Engineer: The target is Immunity protein 42 from Morganellaceae.

Target sequence: MYYFEFSYPDGTVSENFILEKYRDFFMSYSENKYIWTKSHTTLASRYFSENRKIISTLFFSHHSEQGTFSLLYSHGSSGFYSLGDKDKMDQLIDLDGQLDLIFVGACIPPEKAFLAIEDFAKNPLEPSERIDWINAKDIDMTEKYRLLGLDDLEDLD

Starting binder: MKRKLTKREQRILDKLADKIDELIEALGDDNIEAEVDEDSISVYFYSDKGVTIDTVFMSDDGALIDNGPILKSLKSKLNHKLNN

Folding the sequences together gives this model.
């Protein structure tokens, strides 16, 4: 039987969707932002097959200075980033100096992040239709690979 | 059936696997293991409560998808160990 693992801003984890823990945080973000920054900088909620294989993931990175979030939805062999500002998708920042890299253009307000996790709970097999996404294939990954030390391949055949 | 990765895609994964192995080796923690597949790398974090798995994979369209910040997590653990 298929099941969820929901990770919540306060650091708790549950197989059950607890609406209040997401809604209260994201929809009253200014009041509750301190909860996240004390617990962790990233958060992942996952959907599993009956054999404990990851089917899909909704991954969050918190940009605490801006009060925004970068989301990554993955399913099977596909990945999608939340799309906030397409003109900034070529800009990459390291949120904590420890390679917590996000594309600036992927950052969206808390209210849209809430829509995404709510829709993930309703249908984890598709990205939310209530926010905009960009397929990872359409993003220039050159700078990401360079910062990670993965790409000096421009000199290779 | 899985698609065959391009040479560039395979080299990216190989380099990432090497970086992950280096960090795991530096940590020396028997409760952290890596598994490398053709198109993905999974890192297993074992504890008394079970196992947590972080995976990075190469998408069908050639994009590196990180379902968990593996390098960040390993670097953070190593920095904590070295500062104690």
């Amino acid at each position: 039987m298929y099941y969820f693992e929901f990770s919540y801003p306060d650091g708790t984890v549950s197989e059950n969707f607890i609406l209040e823990k997401y809604r209260d945080f994201f929809m009253s973000y200014s009041e509750n932002k301190y909860i996240w920054t004390k617990s962790h900088t990233t958060l992942a909620s996952r959907y599993f097959s009956e054999n404990r294989k990851i089917i899909s993931t909704l991954f969050f990175s918190h940009h605490s200075e801006q009060g925004t979030f970068s989301l990554l939805y993955s399913h099977g062999s596909s990945g999608f980033y939340s799309l906030g500002d397409k003109d900034k998708m070529d800009q990459l920042i390291d949120l904590d100096g420890q390679l917590d890299l996000i594309f600036v253009g992927a950052c969206i307000p808390p209210e849209k992040a809430f829509l995404a996790i709510e829709d993930f709970a309703k249908n984890p097999l598709e990205p939310s239709e209530r926010i905009d996404w960009i397929n990872a294939k359409d993003i220039d990954m050159t700078e990401k690979y360079r910062l990670l030390g993965l790409d000096d391949l421009e000199d290779l055949d | 059936m899985k698609r065959k990765l391009t040479k560039r895609e395979q080299r990216i994964l190989d380099k990432l696997a090497d970086k992950i192995d280096e960090l795991i080796e530096a940590l020396g923690d028997d409760n952290i293991e890596a598994e490398v597949d053709e198109d993905s790398i999974s890192v297993y974090f074992y504890s008394d409560k079970g196992v947590t798995i972080d995976t990075v994979f190469m998408s069908d369209d050639g994009a590196l998808i990180d379902n968990g910040p593996i390098l960040k997590s390993l670097k953070s653990k190593l920095n904590h160990k070295l500062n104690n």

Analyst: All structures and binding effects here are predicted by computation, not measured.

Engineer: The first round makes G68->L and K75->M in the binder. G68 grazes target F59, and K75 rests on target L99. Is the variant at least as good as the start?

Analyst: No, it is predicted to fall short. M75 keeps L99 and L68 reaches target K144, but the binder shifts, and its first helix loses contacts with target Y145, G149 and L150. A bulky leucine replacing a flexible loop glycine may force that move.

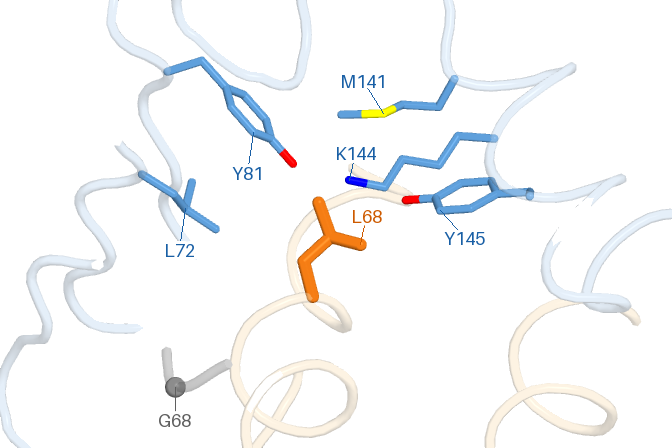
G68->L near target K144 and Y145, with the old binder overlaid on the new pose; close-ups show old side chains gray, new ones orange and target residues blue. Here and below, any dashes link polar atoms that lie close in one sampled model; the description keeps to bonds found in a majority of the models.

Engineer: How do R8->E, D60->S, D61->E and K75->R affect affinity? R8 skims target Y145 and D151, D60 shares a backbone hydrogen bond with target S77, D61 meets target K137, and K75 meets L99.

Analyst: Predicted affinity increases, making this the parent sequence. S60, E61 and R75 keep those partners, E8 brushes target L153, and binder N79 gains a hydrogen bond to target Q98. That bond may help, but no single mutation can be credited.

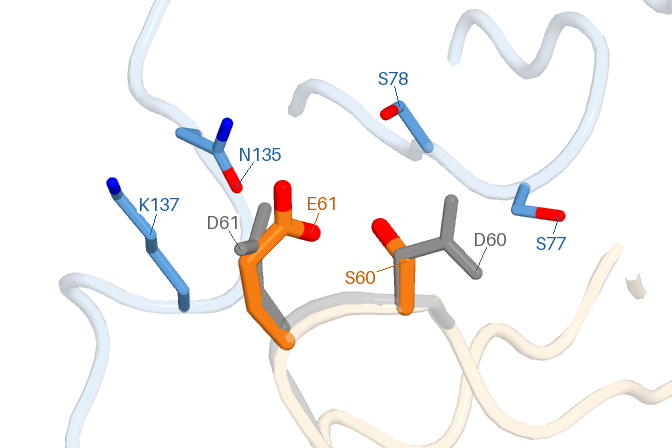
D61->E and D60->S beside target S77 and K137.

Engineer: Do E61->D, A63->V and P69->S sacrifice binding strength? They replace residues touching target K137, A136, and T42 and F59, respectively.

Analyst: No, modelled strength improves, and all three carry forward. D61 keeps K137, while V63 spans target A136, K137 and M141, plausibly filling space alanine leaves empty. S69 only grazes F59, but binder N67 gains a backbone hydrogen bond to target R46.

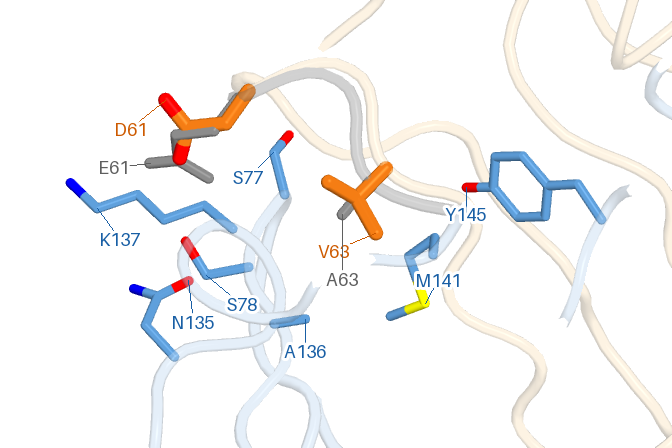
A63->V and E61->D near target A136, K137 and M141.

Engineer: What do F57->L, G62->A, L64->S and K72->Y do to binding? F57 lies against target S74 and S77, G62 skims target Y145, and L64 packs and hydrogen-bonds there. K72 hydrogen-bonds to target T41, forms a salt bridge with target D96 and touches D100.

Analyst: They severely erode predicted binding, so the parent stays. No reliable pose emerges. Disturbing several interface patches at once may be too much.

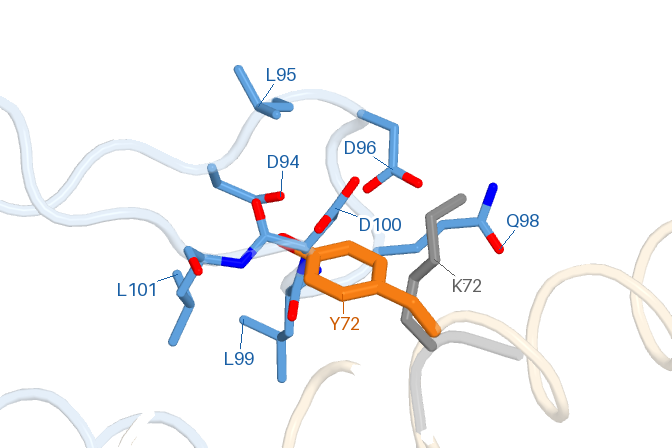
K72->Y, overlaid on the parent's pose, near target D96 and D100.

Engineer: Does a variant with E8->D, K15->F and K72->R hold up to the parent? E8 has no stable partner, K15 leans on target L150, and K72 engages target T41, D96 and D100.

Analyst: No, it is predicted to fall far short, with no trustworthy placement. Arginine preserves the charge at 72, so charge there evidently cannot secure this combination. Either bulkier replacement could fit poorly.

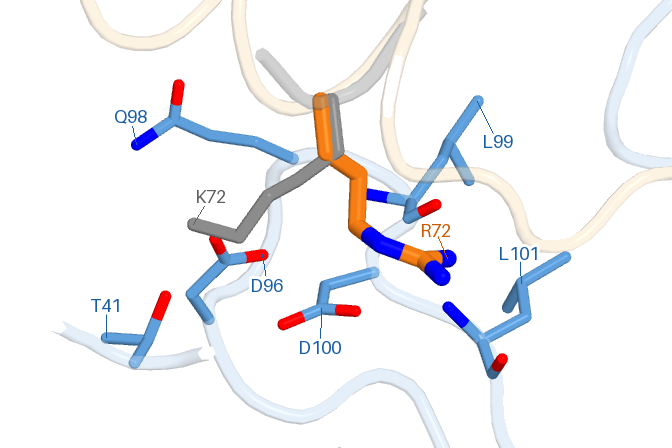
K72->R, overlaid on the parent's pose, near target T41, D96 and D100.

Engineer: Evaluate F57->E, S60->E, K72->L and K81->Q. F57 contacts target S74 and S77, S60 bonds to the S77 backbone, K72 holds its polar site, and K81 has no regular partner.

Analyst: Computed affinity drops sharply, and the mutations are discarded. E57 barely reaches S77, E60 loses the backbone bond, and L72 retains only target D100. The binder's backbone bonds to target R46 also disappear. Leucine's side chain cannot hydrogen-bond, which probably adds to the damage.

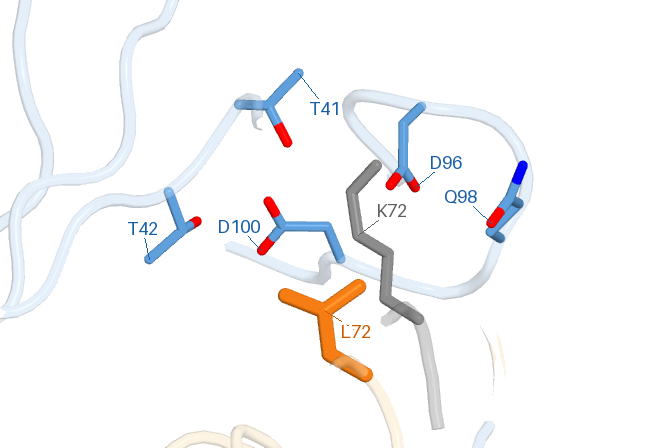
K72->L beside target T41, D96 and D100.

Engineer: Do K15->M, D61->A and N79->V cost binding strength? K15 touches target L150, D61 touches target K137, and N79 hydrogen-bonds to target Q98.

Analyst: Yes, heavily in the prediction, so the parent stands. The binding pose is uncertain. Losing an acid beside a lysine, along with a hydrogen-bonding amide, could explain it.

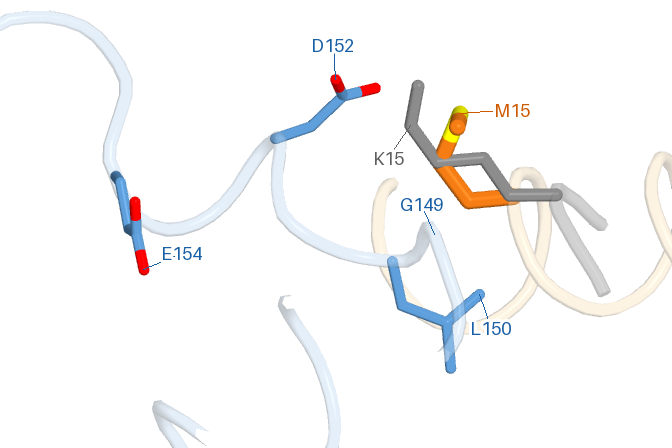
K15->M near target L150 and D152.

Engineer: How do N67->P, L71->V and R75->H change binding? N67 hydrogen-bonds to target R46 and S74 and touches T57. L71 grazes target L148, and R75 rests on target L99.

Analyst: Modelled binding is badly eroded, and none is kept. No dependable pose remains. Proline is one suspect, since it restricts the backbone and lacks asparagine's hydrogen-bonding groups.

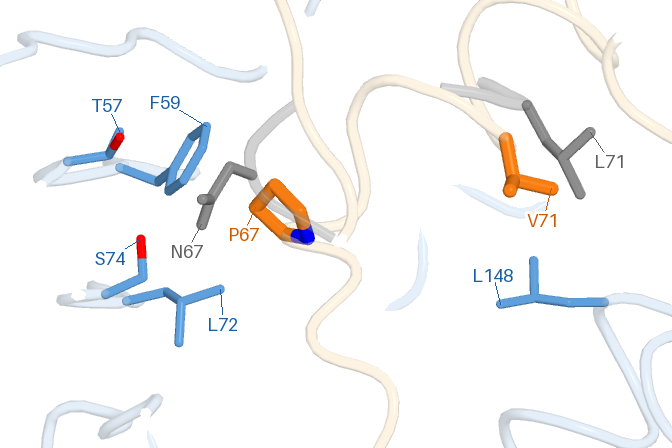
N67->P and L71->V near target T57, S74 and L148.

Engineer: Can V63->I with I65->H match the parent? V63 sits against target A136, K137 and M141, and I65 against target L72 and G79.

Analyst: No, the pair is predicted to fall well short, without a credible pose. This strand may fit too snugly for a larger residue at 63 or a polar ring at 65.

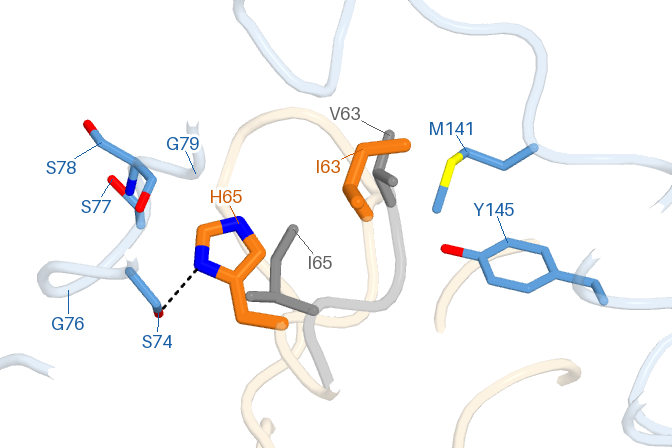
I65->H and V63->I near target G79 and M141.

Engineer: What happens to affinity with R11->K, K15->M and K72->N? R11 forms a salt bridge with target D155, K15 touches target L150, and K72 engages target T41, D96 and D100.

Analyst: Predicted affinity rises, giving a new parent sequence. K11 moves to target L153, and M15 covers target L150 and D152. N72 hydrogen-bonds to D96 and the target's Q98 backbone, while nestling against Q98, L99 and D100. A compact polar group seems able to replace the charge. M15's presence here also suggests that its companions caused the earlier loss.

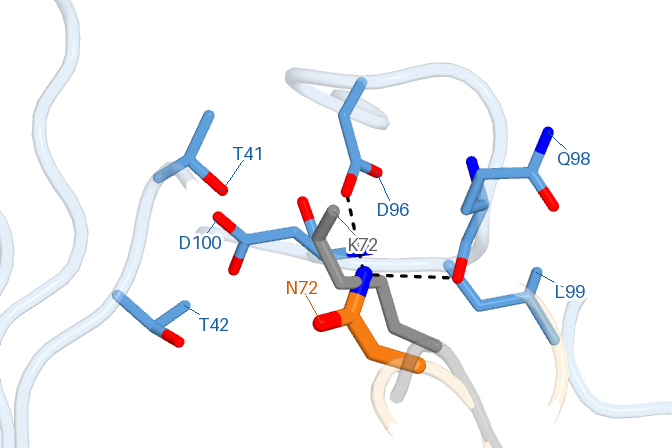
K72->N among target D96, Q98, L99 and D100.

Engineer: Is strength sacrificed by K7->R, L16->R and K19->L? K7 skims target L156 and D157, L16 packs against target L150, and K19 against G149 and L150.

Analyst: Yes, predicted strength falls steeply, and the parent remains. The binder has no convincing placement. Arginine at 16 may spoil the hydrophobic contact with L150, though it is not tested alone.

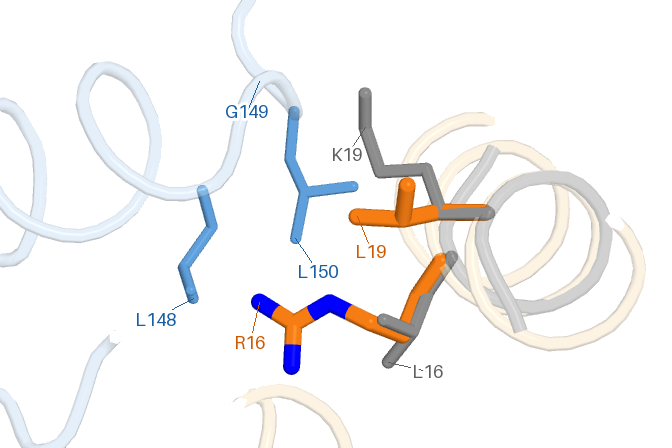
K19->L and L16->R, overlaid on the parent's pose, near target G149 and L150.

Engineer: Briefly, what do L71->V and H80->Q do? L71 now touches target L99, while H80 has no lasting contact.

Analyst: They greatly weaken modelled binding and are dropped. The pose is again unresolved. Both variants containing V71 fare badly, perhaps because valine is shorter and less suited to a helix.

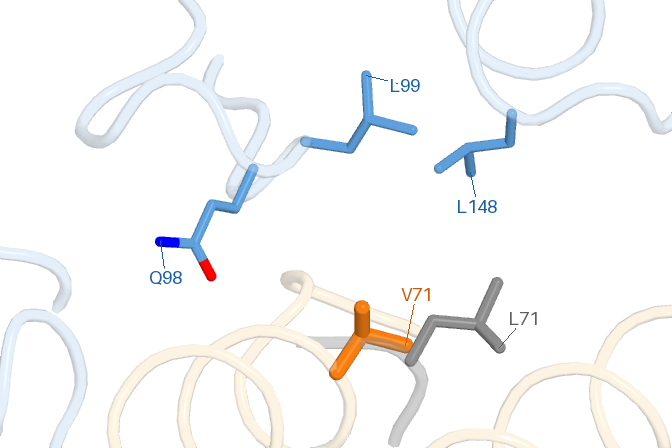
L71->V near target L99 and L148.

Engineer: Does M15->L with R75->E reach the parent's level? M15 contacts target L150 and D152, and R75 contacts target Q98 and L99.

Analyst: No, it is predicted to fall short. L15 keeps both partners, but E75 hardly reaches its own, and binder D54 loses its salt bridge with target R46. Glutamate, shorter and negative near target D96 and D100, is the likelier cause.

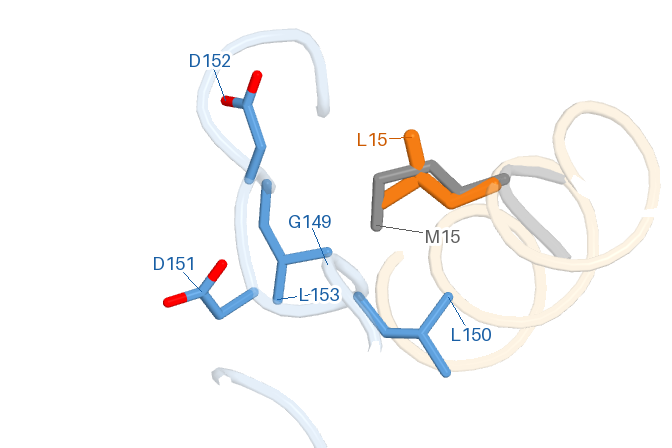
M15->L beside target L150 and D152.

Engineer: Assess K11->A, M15->F, D66->E and S76->D. K11 touches target L153, and M15 touches target L150 and D152. D66 grazes target L72, and S76 grazes target D96 and Q98.

Analyst: Computed affinity decreases greatly, so the parent is retained. No pose is well supported. Alanine offers less packing, phenylalanine may crowd position 15, and D76 could repel D96.

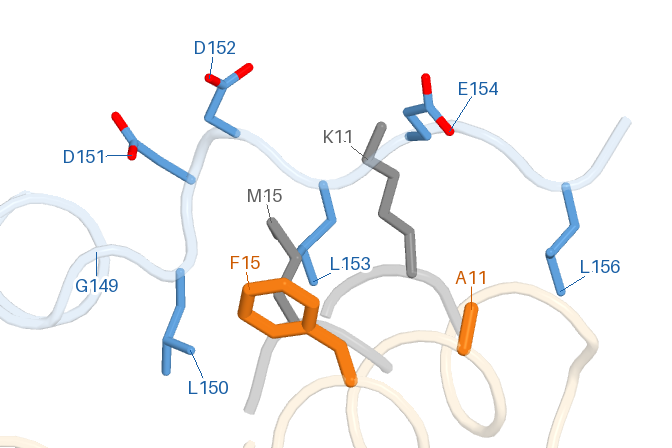
M15->F and K11->A near target L150, D152 and L153.

Engineer: Do I53->H and N72->H give up strength? I53 skims target R46 and I54. N72 hydrogen-bonds to target D96 and Q98 and touches L99 and D100.

Analyst: No, predicted strength improves, and this becomes the parent sequence. H53 settles against I54. H72 hydrogen-bonds to both target T41 and D96 while still packing against Q98, L99 and D100. Its ring plausibly combines polar bonding with surface coverage, though H53 may share the credit.

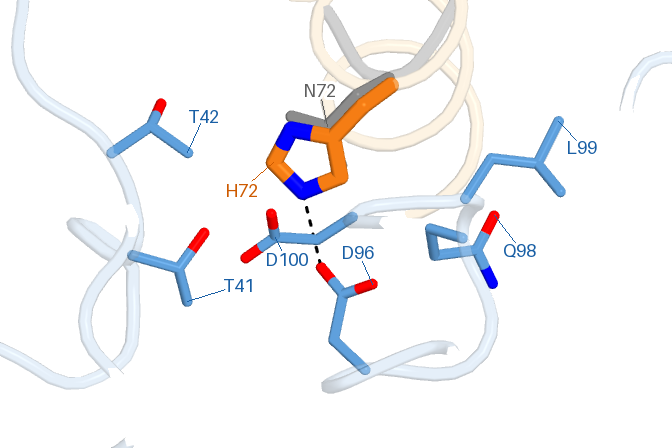
N72->H among target T41, D96, Q98 and D100.

Engineer: How do K19->L, N67->Y and N79->R alter binding? K19 touches target G149 and L150, N67 hydrogen-bonds to target R46 and touches T57, and N79 meets target Q98.

Analyst: They strongly erode predicted binding, leaving no reliable pose. Tyrosine may be too large for N67's site, and L19 has now appeared in two poor variants.

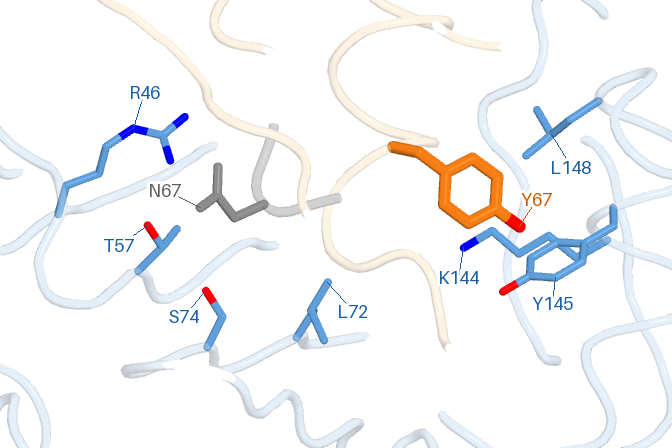
N67->Y, overlaid on the parent's pose, near target R46 and T57.

Engineer: Which design comes out best?

Analyst: The parent carrying H53 and H72. It is predicted to bind far better than the start, with a confidently modelled interface.

Final binder: MKRKLTKEEQKILDMLADKIDELIEALGDDNIEAEVDEDSISVYFYSDKGVTHDTVFMSSDGVLIDNGSILHSLRSKLNHKLNN

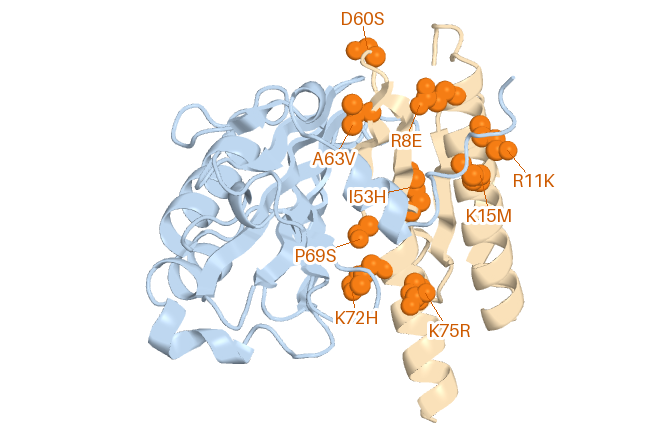
The final complex, with the target pale blue, the binder pale orange and side chains differing from the start as orange spheres.

Engineer: What does this target want from a binder?

Analyst: The predictions favor aliphatic packing around target L150, from binder I12, M15, L16 and K19's long chain, with K11 on target L153. Along the strands, they favor aromatic F57 against target S74 and S77, and hydrophobic V63, L64 and I65 against target M141, Y145 and L72, respectively.

Polar anchors complete the modelled fit: binder D54 and N67 at target R46, S60's backbone at target S77, and an acid at 61 beside target K137. Binder position 72 does best with histidine bridging target T41 and D96, supported by R75 and N79 around target Q98.

The predictions disfavor variants with phenylalanine at binder position 15, leucine at 19, valine at 71, replacements for F57 or N67, or acids at 75 or 76. Because every round combines mutations, these remain inferences about individual positions.